Mutating a minibinder against oxaloacetate decarboxylase alpha chain

Target, oxaloacetate decarboxylase alpha chain: MSNKVETLGPVIGAFLKYEATPLTRVAATAAKGTKAGTFVDAPLRDGKKLLALTDEDGGKVLVQPHNCVIDLSLVKAADVNAAASTGGNLEGLKKDGDPYGIVYQGTPQA

Starting binder: GMSIPEFEREMRTFLARIRPNQERALRELRQALAASTSRRERRALQRAIDELQRTRDEQIQGARQFFARLLAKLLAAHQ

Here is the predicted structure of the unmutated complex.
Amino acid sequence: MSNKVETLGPVIGAFLKYEATPLTRVAATAAKGTKAGTFVDAPLRDGKKLLALTDEDGGKVLVQPHNCVIDLSLVKAADVNAAASTGGNLEGLKKDGDPYGIVYQGTPQA
Amino acid sequence: GMSIPEFEREMRTFLARIRPNQERALRELRQALAASTSRRERRALQRAIDELQRTRDEQIQGARQFFARLLAKLLAAHQ
Repeated sequence: MSNKVETLGPVIGAFLKYEATPLTRVAATAAKGTKAGTFVDAPLRDGKKLLALTDEDGGKVLVQPHNCVIDLSLVKAADVNAAASTGGNLEGLKKDGDPYGIVYQGTPQA
Repeated sequence: GMSIPEFEREMRTFLARIRPNQERALRELRQALAASTSRRERRALQRAIDELQRTRDEQIQGARQFFARLLAKLLAAHQ
């Protein structure tokens, strides 16, 4: 593996391409074994889901609820479709993010 | 591959929503502060609120810079 230790670096950077400030990151409750790149419930999001930026540790994952750009290229399309509050598709997920300044980019994996 | 029109739409949407969402983020942090009973957590929340307020303009400028860098990459890819 070329630079194999570097692939152990921040999983956050694989998904979170930009954030206006890290000060708004939140630890959200997640089931044991939840993986980065899957969607979780978050408080104050009106039932809308957020992308886990980290693997679960101690019952928590890190999410960015505010003003960020999320790359979906390593996220499964089935997970995107299930997370959308309406439409069951990527467009529904994009609408979910709009009020919070969350922009979803990239094509999810089939 | 993002197209130029798609890039412009995403940039405009993000920039237009920074201010309203800064206000939302402040409200949520203040709600967390009011609910917290930990002195350590309350101090951290207060620092986050203060810094979020102080950096409002920097956040907008940082977003503009991010989209400028993204545009440069997009144009280079079209060579």

Every structure and binding outcome here is a computed prediction, and none has been measured.

Trial 1. With the starting binder as the reference, what do E51→R and A63→I in its second helix do? Prediction: The design binds worse in the model, so the reference stays. R51 still rests against target L23, while I63 keeps its backbone hydrogen bond to target Y18 and also reaches A20. Among other shifts, binder F14 loses target Y18 and C68, and binder E10 loses its hydrogen bond to Q105. The extra bulk may disturb the fit, but neither mutation can be singled out.

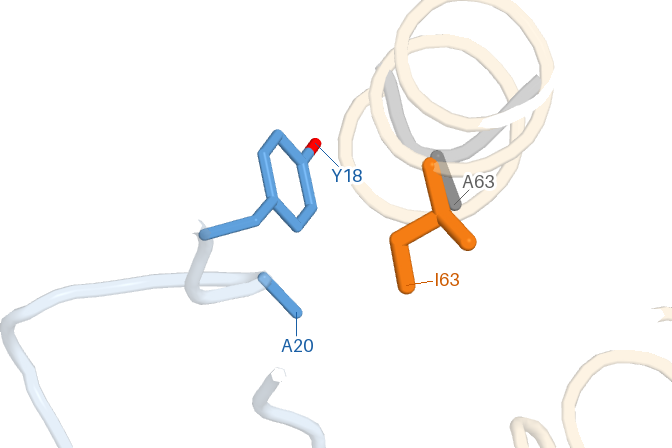
Binder A63→I beside target Y18 and A20, with the old side chain gray, the new one orange and target residues blue. Throughout, dashed lines are the polar contacts of just the one model drawn; only those that persist from model to model count as bonds in the text.

Trial 2. How does the binder fare with E28→Q in the first helix and F66→W in the second? Prediction: It is far less likely to bind, by the model, and both are dropped. No reliable bound structure emerges. Glutamine cannot keep the salt bridge from E28 to target R45, and tryptophan may be too large for the spot F66 fills against target Y18 and V69. Either could be responsible.

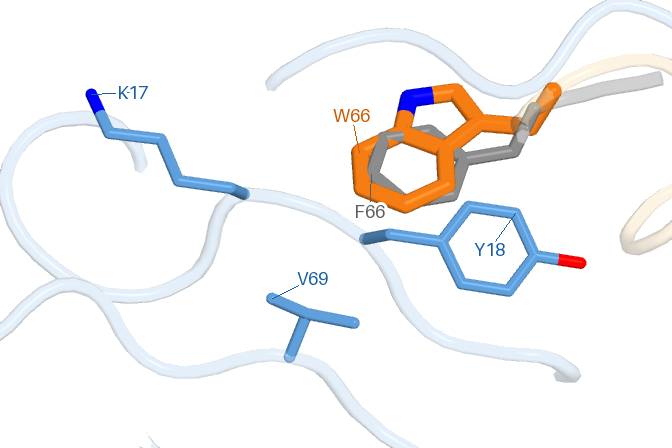
Binder F66→W with target K17, Y18 and V69.

Trial 3. What follows from Q22→L in the binder's first helix? Prediction: Affinity is expected to fall, and Q22 stays. Glutamine only grazes target N67, and leucine only grazes N67 and T21. Elsewhere, some contacts form while binder E10, L52 and Q59 lose target Q105, T24 and A20, respectively. A greasy side chain may suit this polar edge poorly, though its own contacts explain little.

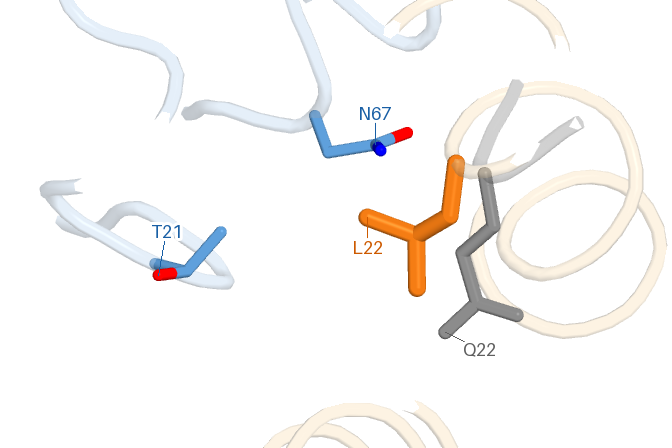
Binder Q22→L with target T21 and N67.

Trial 4. What is the effect of F14→H in the binder's first helix with E51→D in its second? Prediction: The pair badly underperforms in silico and is discarded. The model cannot place the binder with confidence. F14 normally nestles among target Y18, N67, C68 and V103, a largely nonpolar patch that may not suit histidine's smaller, polar ring. Aspartate also shortens the side chain facing target L23, so the cause is not isolated.

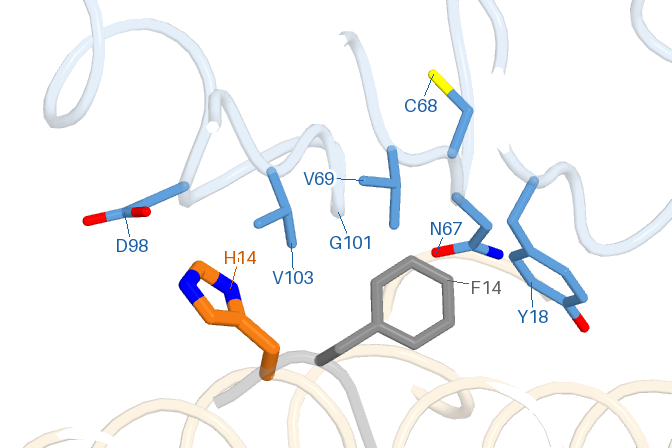
Binder F14→H with target residues including Y18, N67, C68 and V103.

Trial 5. How do F14→M and Q59→T, one in each binder helix, compare with the reference? Prediction: They are predicted to be very harmful together, and neither is kept. The docking becomes uncertain. Methionine is hydrophobic but lacks the flat ring of F14, and threonine may be too short to lie across target A20 and T21 as Q59 does. Their separate costs are unknown.

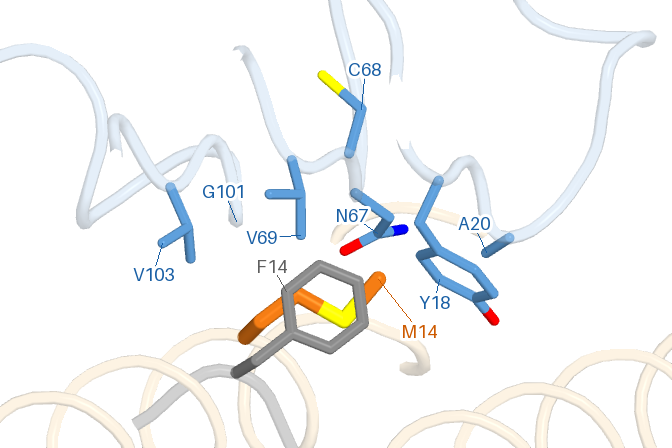
Binder F14→M with target residues including Y18, N67, C68 and V103.

Trial 6. What happens with binder F14→Y alone? Prediction: The mutant is predicted to bind worse, so phenylalanine stays. Tyrosine keeps the old ring's partners, adds target G101 and hydrogen bonds to the backbone of N67, while binder E10 gains a salt bridge to target K94. These gains do not explain the result. One possibility is that burying the hydroxyl costs more than its hydrogen bond repays.

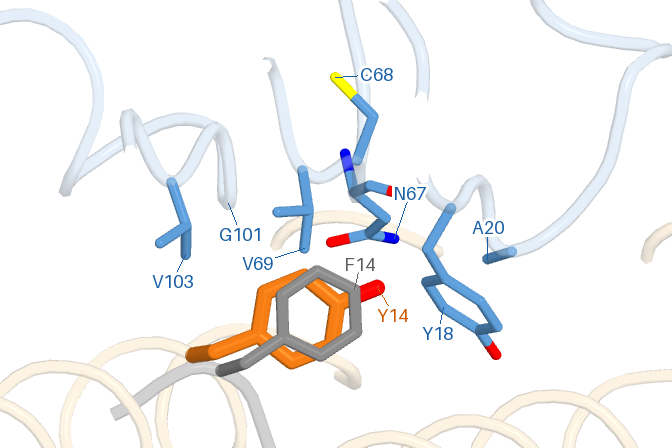
Binder F14→Y with target residues including Y18, N67, G101 and V103.

Trial 7. What does A63→V do in the binder's second helix? Prediction: It is expected to reduce affinity sharply and is rejected. Like alanine, valine touches target Y18 and hydrogen bonds to it through the backbone, and binder G62 adds a similar bond, so the contacts leave the drop unexplained. Valine and isoleucine both branch near the backbone, which helices disfavor. Size alone is a poor explanation, since the design with the larger isoleucine in trial 1 suffers less.

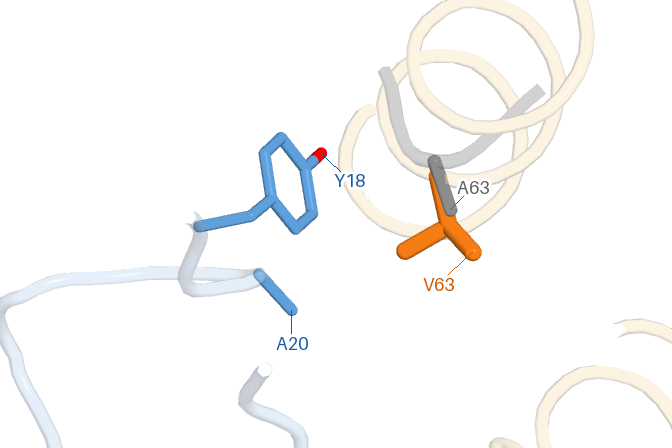
Binder A63→V with target Y18 and A20.

Trial 8. What comes of A25→P in the binder's first helix together with E51→D? Prediction: This design underperforms in silico, leaving the reference unchanged. P25 keeps target H66 and adds T24, and D51 still meets L23. However, binder N21 loses its hydrogen bonds to target N67 and the Y100 backbone. Proline interrupts a helix's own hydrogen bonding and could displace N21, one turn away, although E51→D may contribute.

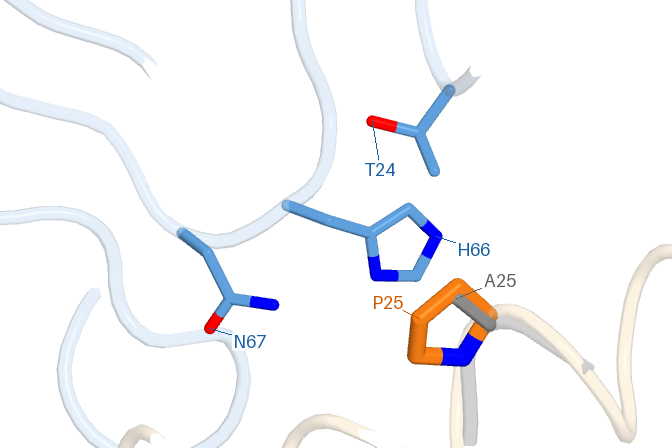
Binder A25→P with target T24, H66 and N67.

Trial 9. How does the binder respond to F14→Q and R24→K in its first helix? Prediction: It is predicted to bind much worse, and both are set aside. No dependable complex is found. Glutamine puts a polar amide where the ring met target Y18 and V103. Lysine keeps the charge of R24 but lacks its flat guanidinium group, which may suit target H66 and Y100. Either loss could matter.

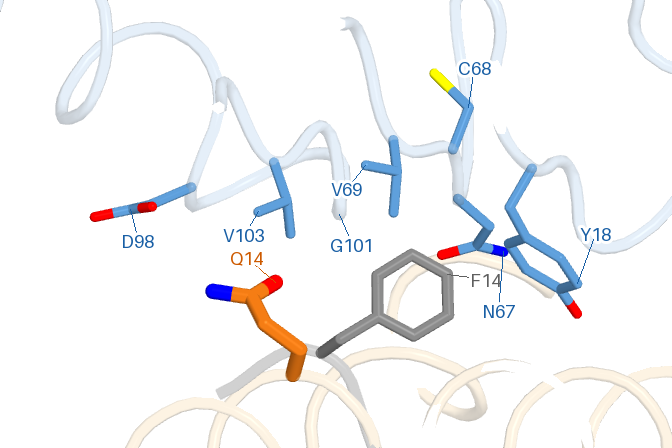
Binder F14→Q with target residues including Y18, N67, C68 and V103.

Trial 10. What if the binder's second helix carries both Q59→L and A63→V? Prediction: Binding is much less likely, by the model, and the reference stands. The structure is too uncertain to show how either residue meets the target's stretch from Y18 to T21. A63→V is already very harmful in the model on its own, so all this shows about leucine is that it fails to compensate.

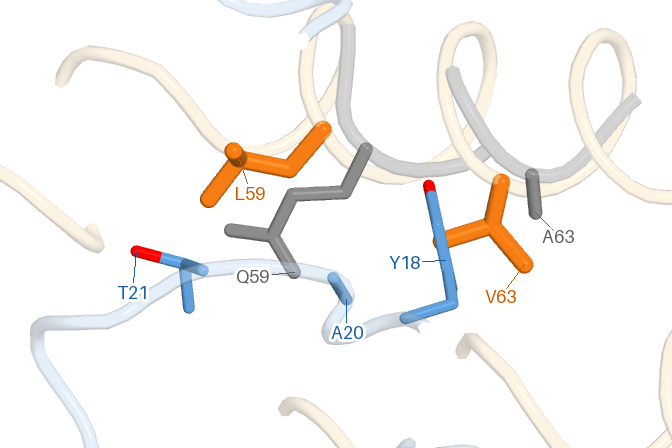
Binder Q59→L and A63→V with target Y18, A20 and T21.

Trial 11. What do I18→M in the binder's first helix and L52→F in its second bring? Prediction: The pair far outperforms the reference in silico, and this design becomes the new reference. L52 meets only target T24, whereas F52 spans T21 and T24. M18 brushes target A20 as well as N67, and binder Q59 gains a backbone hydrogen bond to target Y18. A broad ring covering the threonines' methyl groups is a plausible benefit, but the credit belongs to the pair.

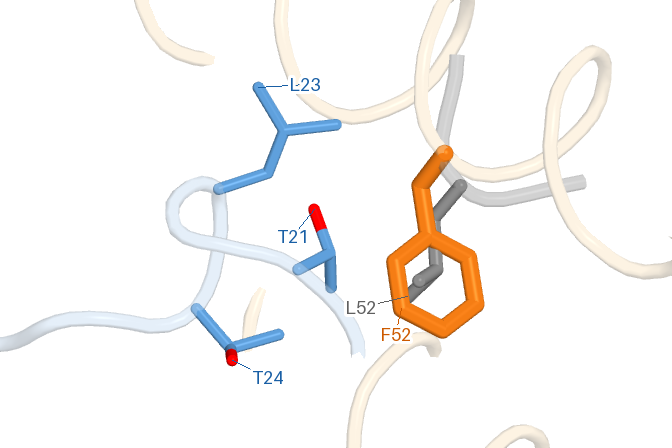
Binder L52→F with target T21, L23 and T24.

Trial 12. On this reference, what does E28→Y do in the binder's first helix? Prediction: The mutation is predicted to be very harmful, and glutamate stays. Tyrosine lies against target R45 and H66 but gives up the salt bridge to R45, the hydrogen bond to H66 and the contact with L44. This site appears to need a negative charge, which would also fit the result with neutral glutamine in trial 2.

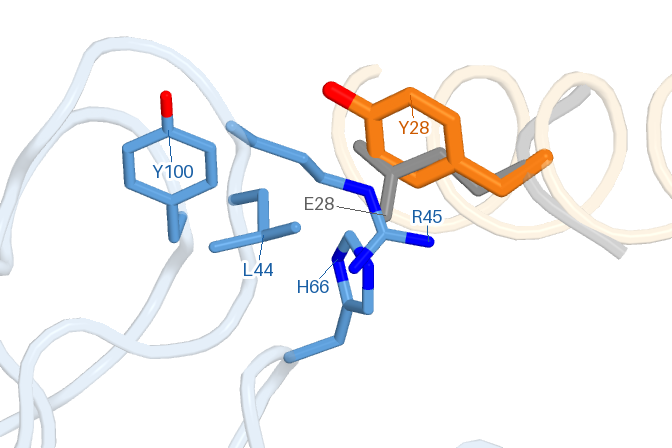
Binder E28→Y with target L44, R45, H66 and Y100.

Trial 13. What is the result of binder F14→R? Prediction: A large loss of affinity is expected, so it is not adopted. Arginine forms a salt bridge with target D98 and keeps V103, but abandons Y18, N67, C68 and G101. Binder R17 meanwhile loses its hold on D98. The new charge seems merely to take over an existing partner while vacating the ring's site. Every replacement tried at position 14 is consistent with a preference for a nonpolar aromatic ring.

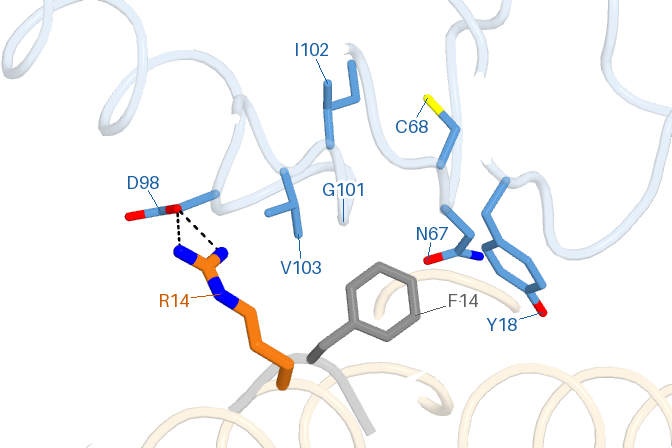
Binder F14→R with target residues including Y18, N67, D98 and V103.

Trial 14. How does L15→F in the binder's first helix fare? Prediction: It is predicted to be helpful and joins M18 and F52 in the reference. Neither side chain makes lasting contact with the target. Nearby, binder T13 now touches target D98, and binder R17 and N21 hydrogen bond to the P99 backbone, while R17 loosens its grip on D98 and F14 leaves target Y18. The effect is presumably indirect, perhaps through packing within the binder that adjusts the helix.

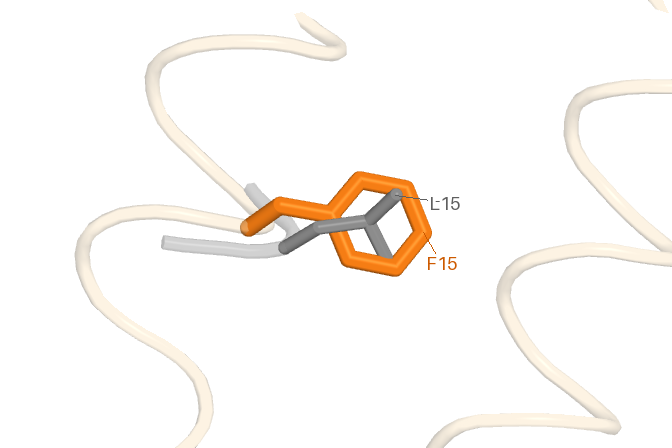
Binder L15→F, with no target residue close enough to be drawn.

Trial 15. What do E10→R and Q59→E, one in each binder helix, do? Prediction: The design is less likely to bind, by the model, and neither is retained. R10 trades glutamate's salt bridge to target K94, hydrogen bond to Q105 and contact with V103 for salt bridges to E91 and D98. Binder E6 now sits near the like-charged target E91. E59 stays on target A20 and T21 but loses the backbone bond to Y18. The new charge pairs apparently do not cover these costs, which cannot be divided between the mutations.

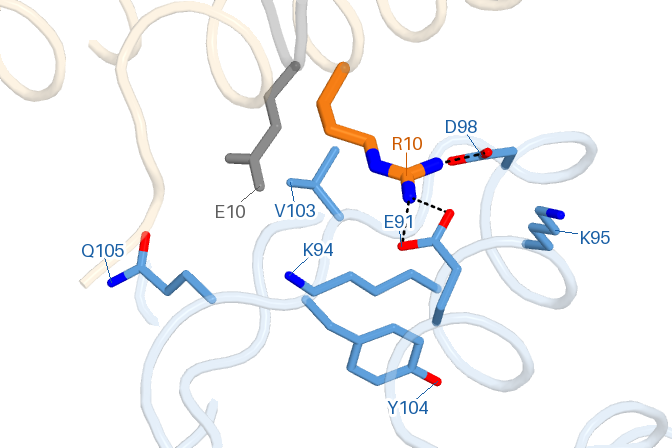
Binder E10→R with target residues including E91, K94, D98 and Q105.

Trial 16. What about Q59→H alone in the binder's second helix? Prediction: It is expected to reduce affinity, so Q59 remains. Histidine keeps the backbone hydrogen bond to target Y18 and the contacts with A20 and T21, so these offer no explanation. Flexible, neutral glutamine may simply follow this loop better than the alternatives tried.

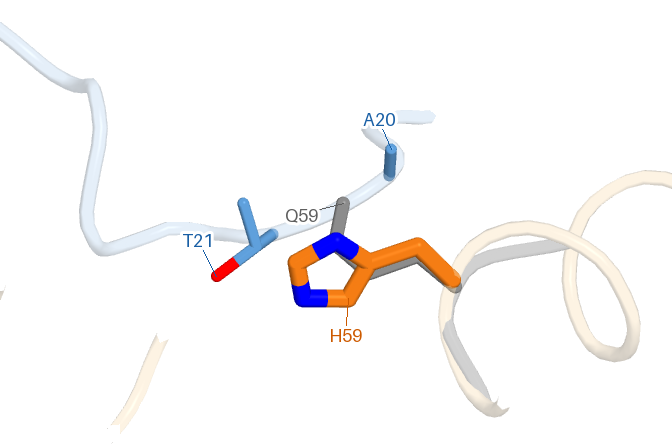
Binder Q59→H with target A20 and T21.

Trial 17. What happens with N21→T and A25→L in the binder's first helix? Prediction: The design is predicted to bind far worse and is discarded. T21 of the binder touches target H66 and N67 but lacks asparagine's hydrogen bonds to N67 and the backbone of P99 and Y100. L25 adds target T24, while binder R17, R24 and M2 lose P99, H66 and Q105, respectively. The missing amide is a likely cause, though crowding by leucine could also matter.

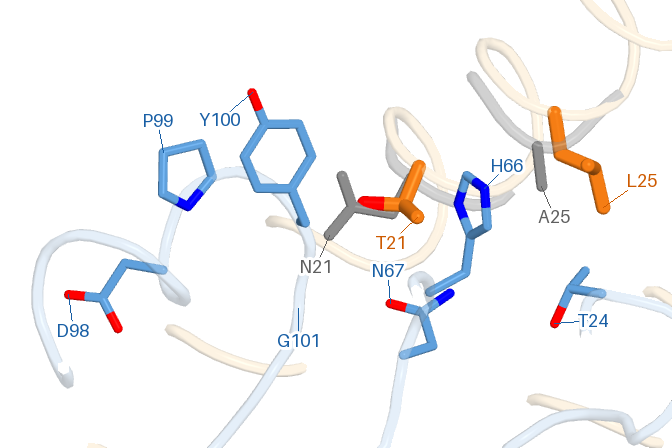
Binder N21→T and A25→L with target residues including T24, H66, N67, P99 and Y100.

Trial 18. How does binder Q22→R compare with the reference? Prediction: It underperforms in silico, and glutamine is kept. Arginine, like glutamine, only skims target N67, but binder R17 and N21 lose their hydrogen bonds to the P99 backbone. As with leucine in trial 3, the losses appear elsewhere, suggesting that position 22 influences how the binder sits.

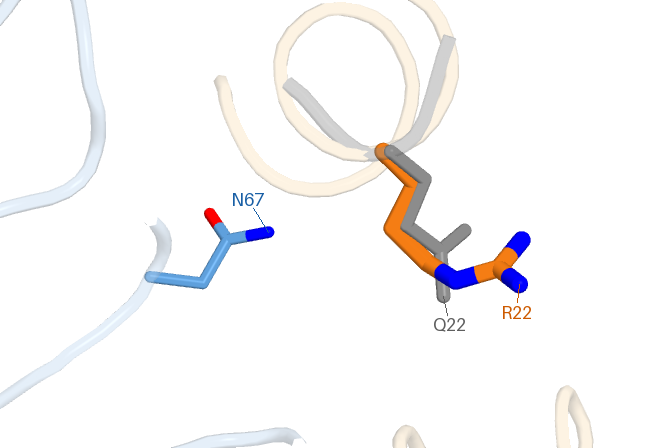
Binder Q22→R with target N67.

Trial 19. What do R56→M and Q59→H do in the binder's second helix? Prediction: Together they are predicted to be harmful, and the reference holds. Position 56 has no persistent target contact with either side chain. H59 retains target Y18, A20 and T21, while binder R17 loses its bond to P99. Since Q59→H alone also underperforms in silico, methionine's own effect is unclear.

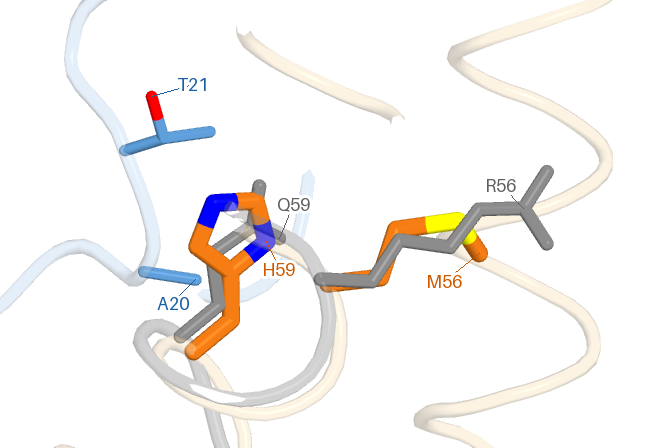
Binder Q59→H and R56→M with target A20 and T21.

The best design overall comes from trial 14 and carries L15→F, I18→M and L52→F. It is predicted to bind far better than the starting binder, with a confidently modelled interface.

Final binder: GMSIPEFEREMRTFFARMRPNQERALRELRQALAASTSRRERRALQRAIDEFQRTRDEQIQGARQFFARLLAKLLAAHQ

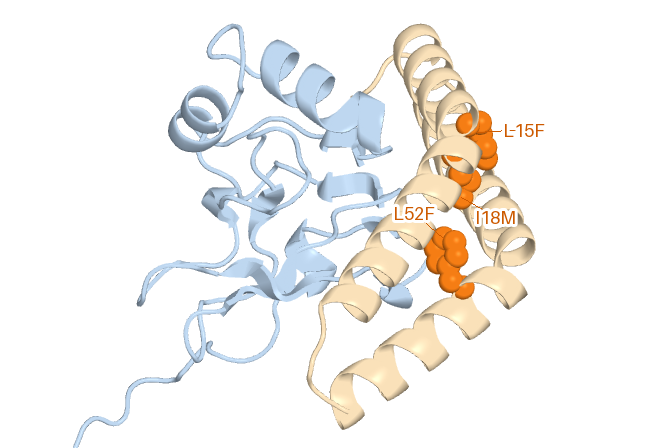
The final complex, with the target pale blue, the binder pale orange and the side chains that differ from the start as orange spheres.

What does this target want from a binder? On the first helix, the predictions favor phenylalanine at 14 against target N67, G101 and V103, and glutamate at 28 to pair with target R45 and H66. Designs also fare better in the model when they keep N21 for hydrogen bonds to the target's N67, P99 and Y100, E10 for its K94 and Q105, and R24 and a small A25 beside its H66, though these positions are changed only in pairs.

On the second helix, the predictions favor alanine at 63 against target Y18 and glutamine at 59 along target A20 and T21, with F66 retained against target Y18 and V69. Phenylalanine at 52, covering target T21 and T24, is favored in combination with M18. Away from the main contacts, phenylalanine at 15 and glutamine at 22 are preferred.

The predictions argue against polar or charged replacements for binder F14, removing the charge at 28, branched side chains at 63 and, less certainly, proline within the first helix. An added hydrogen bond or salt bridge is not by itself a sign of better predicted binding.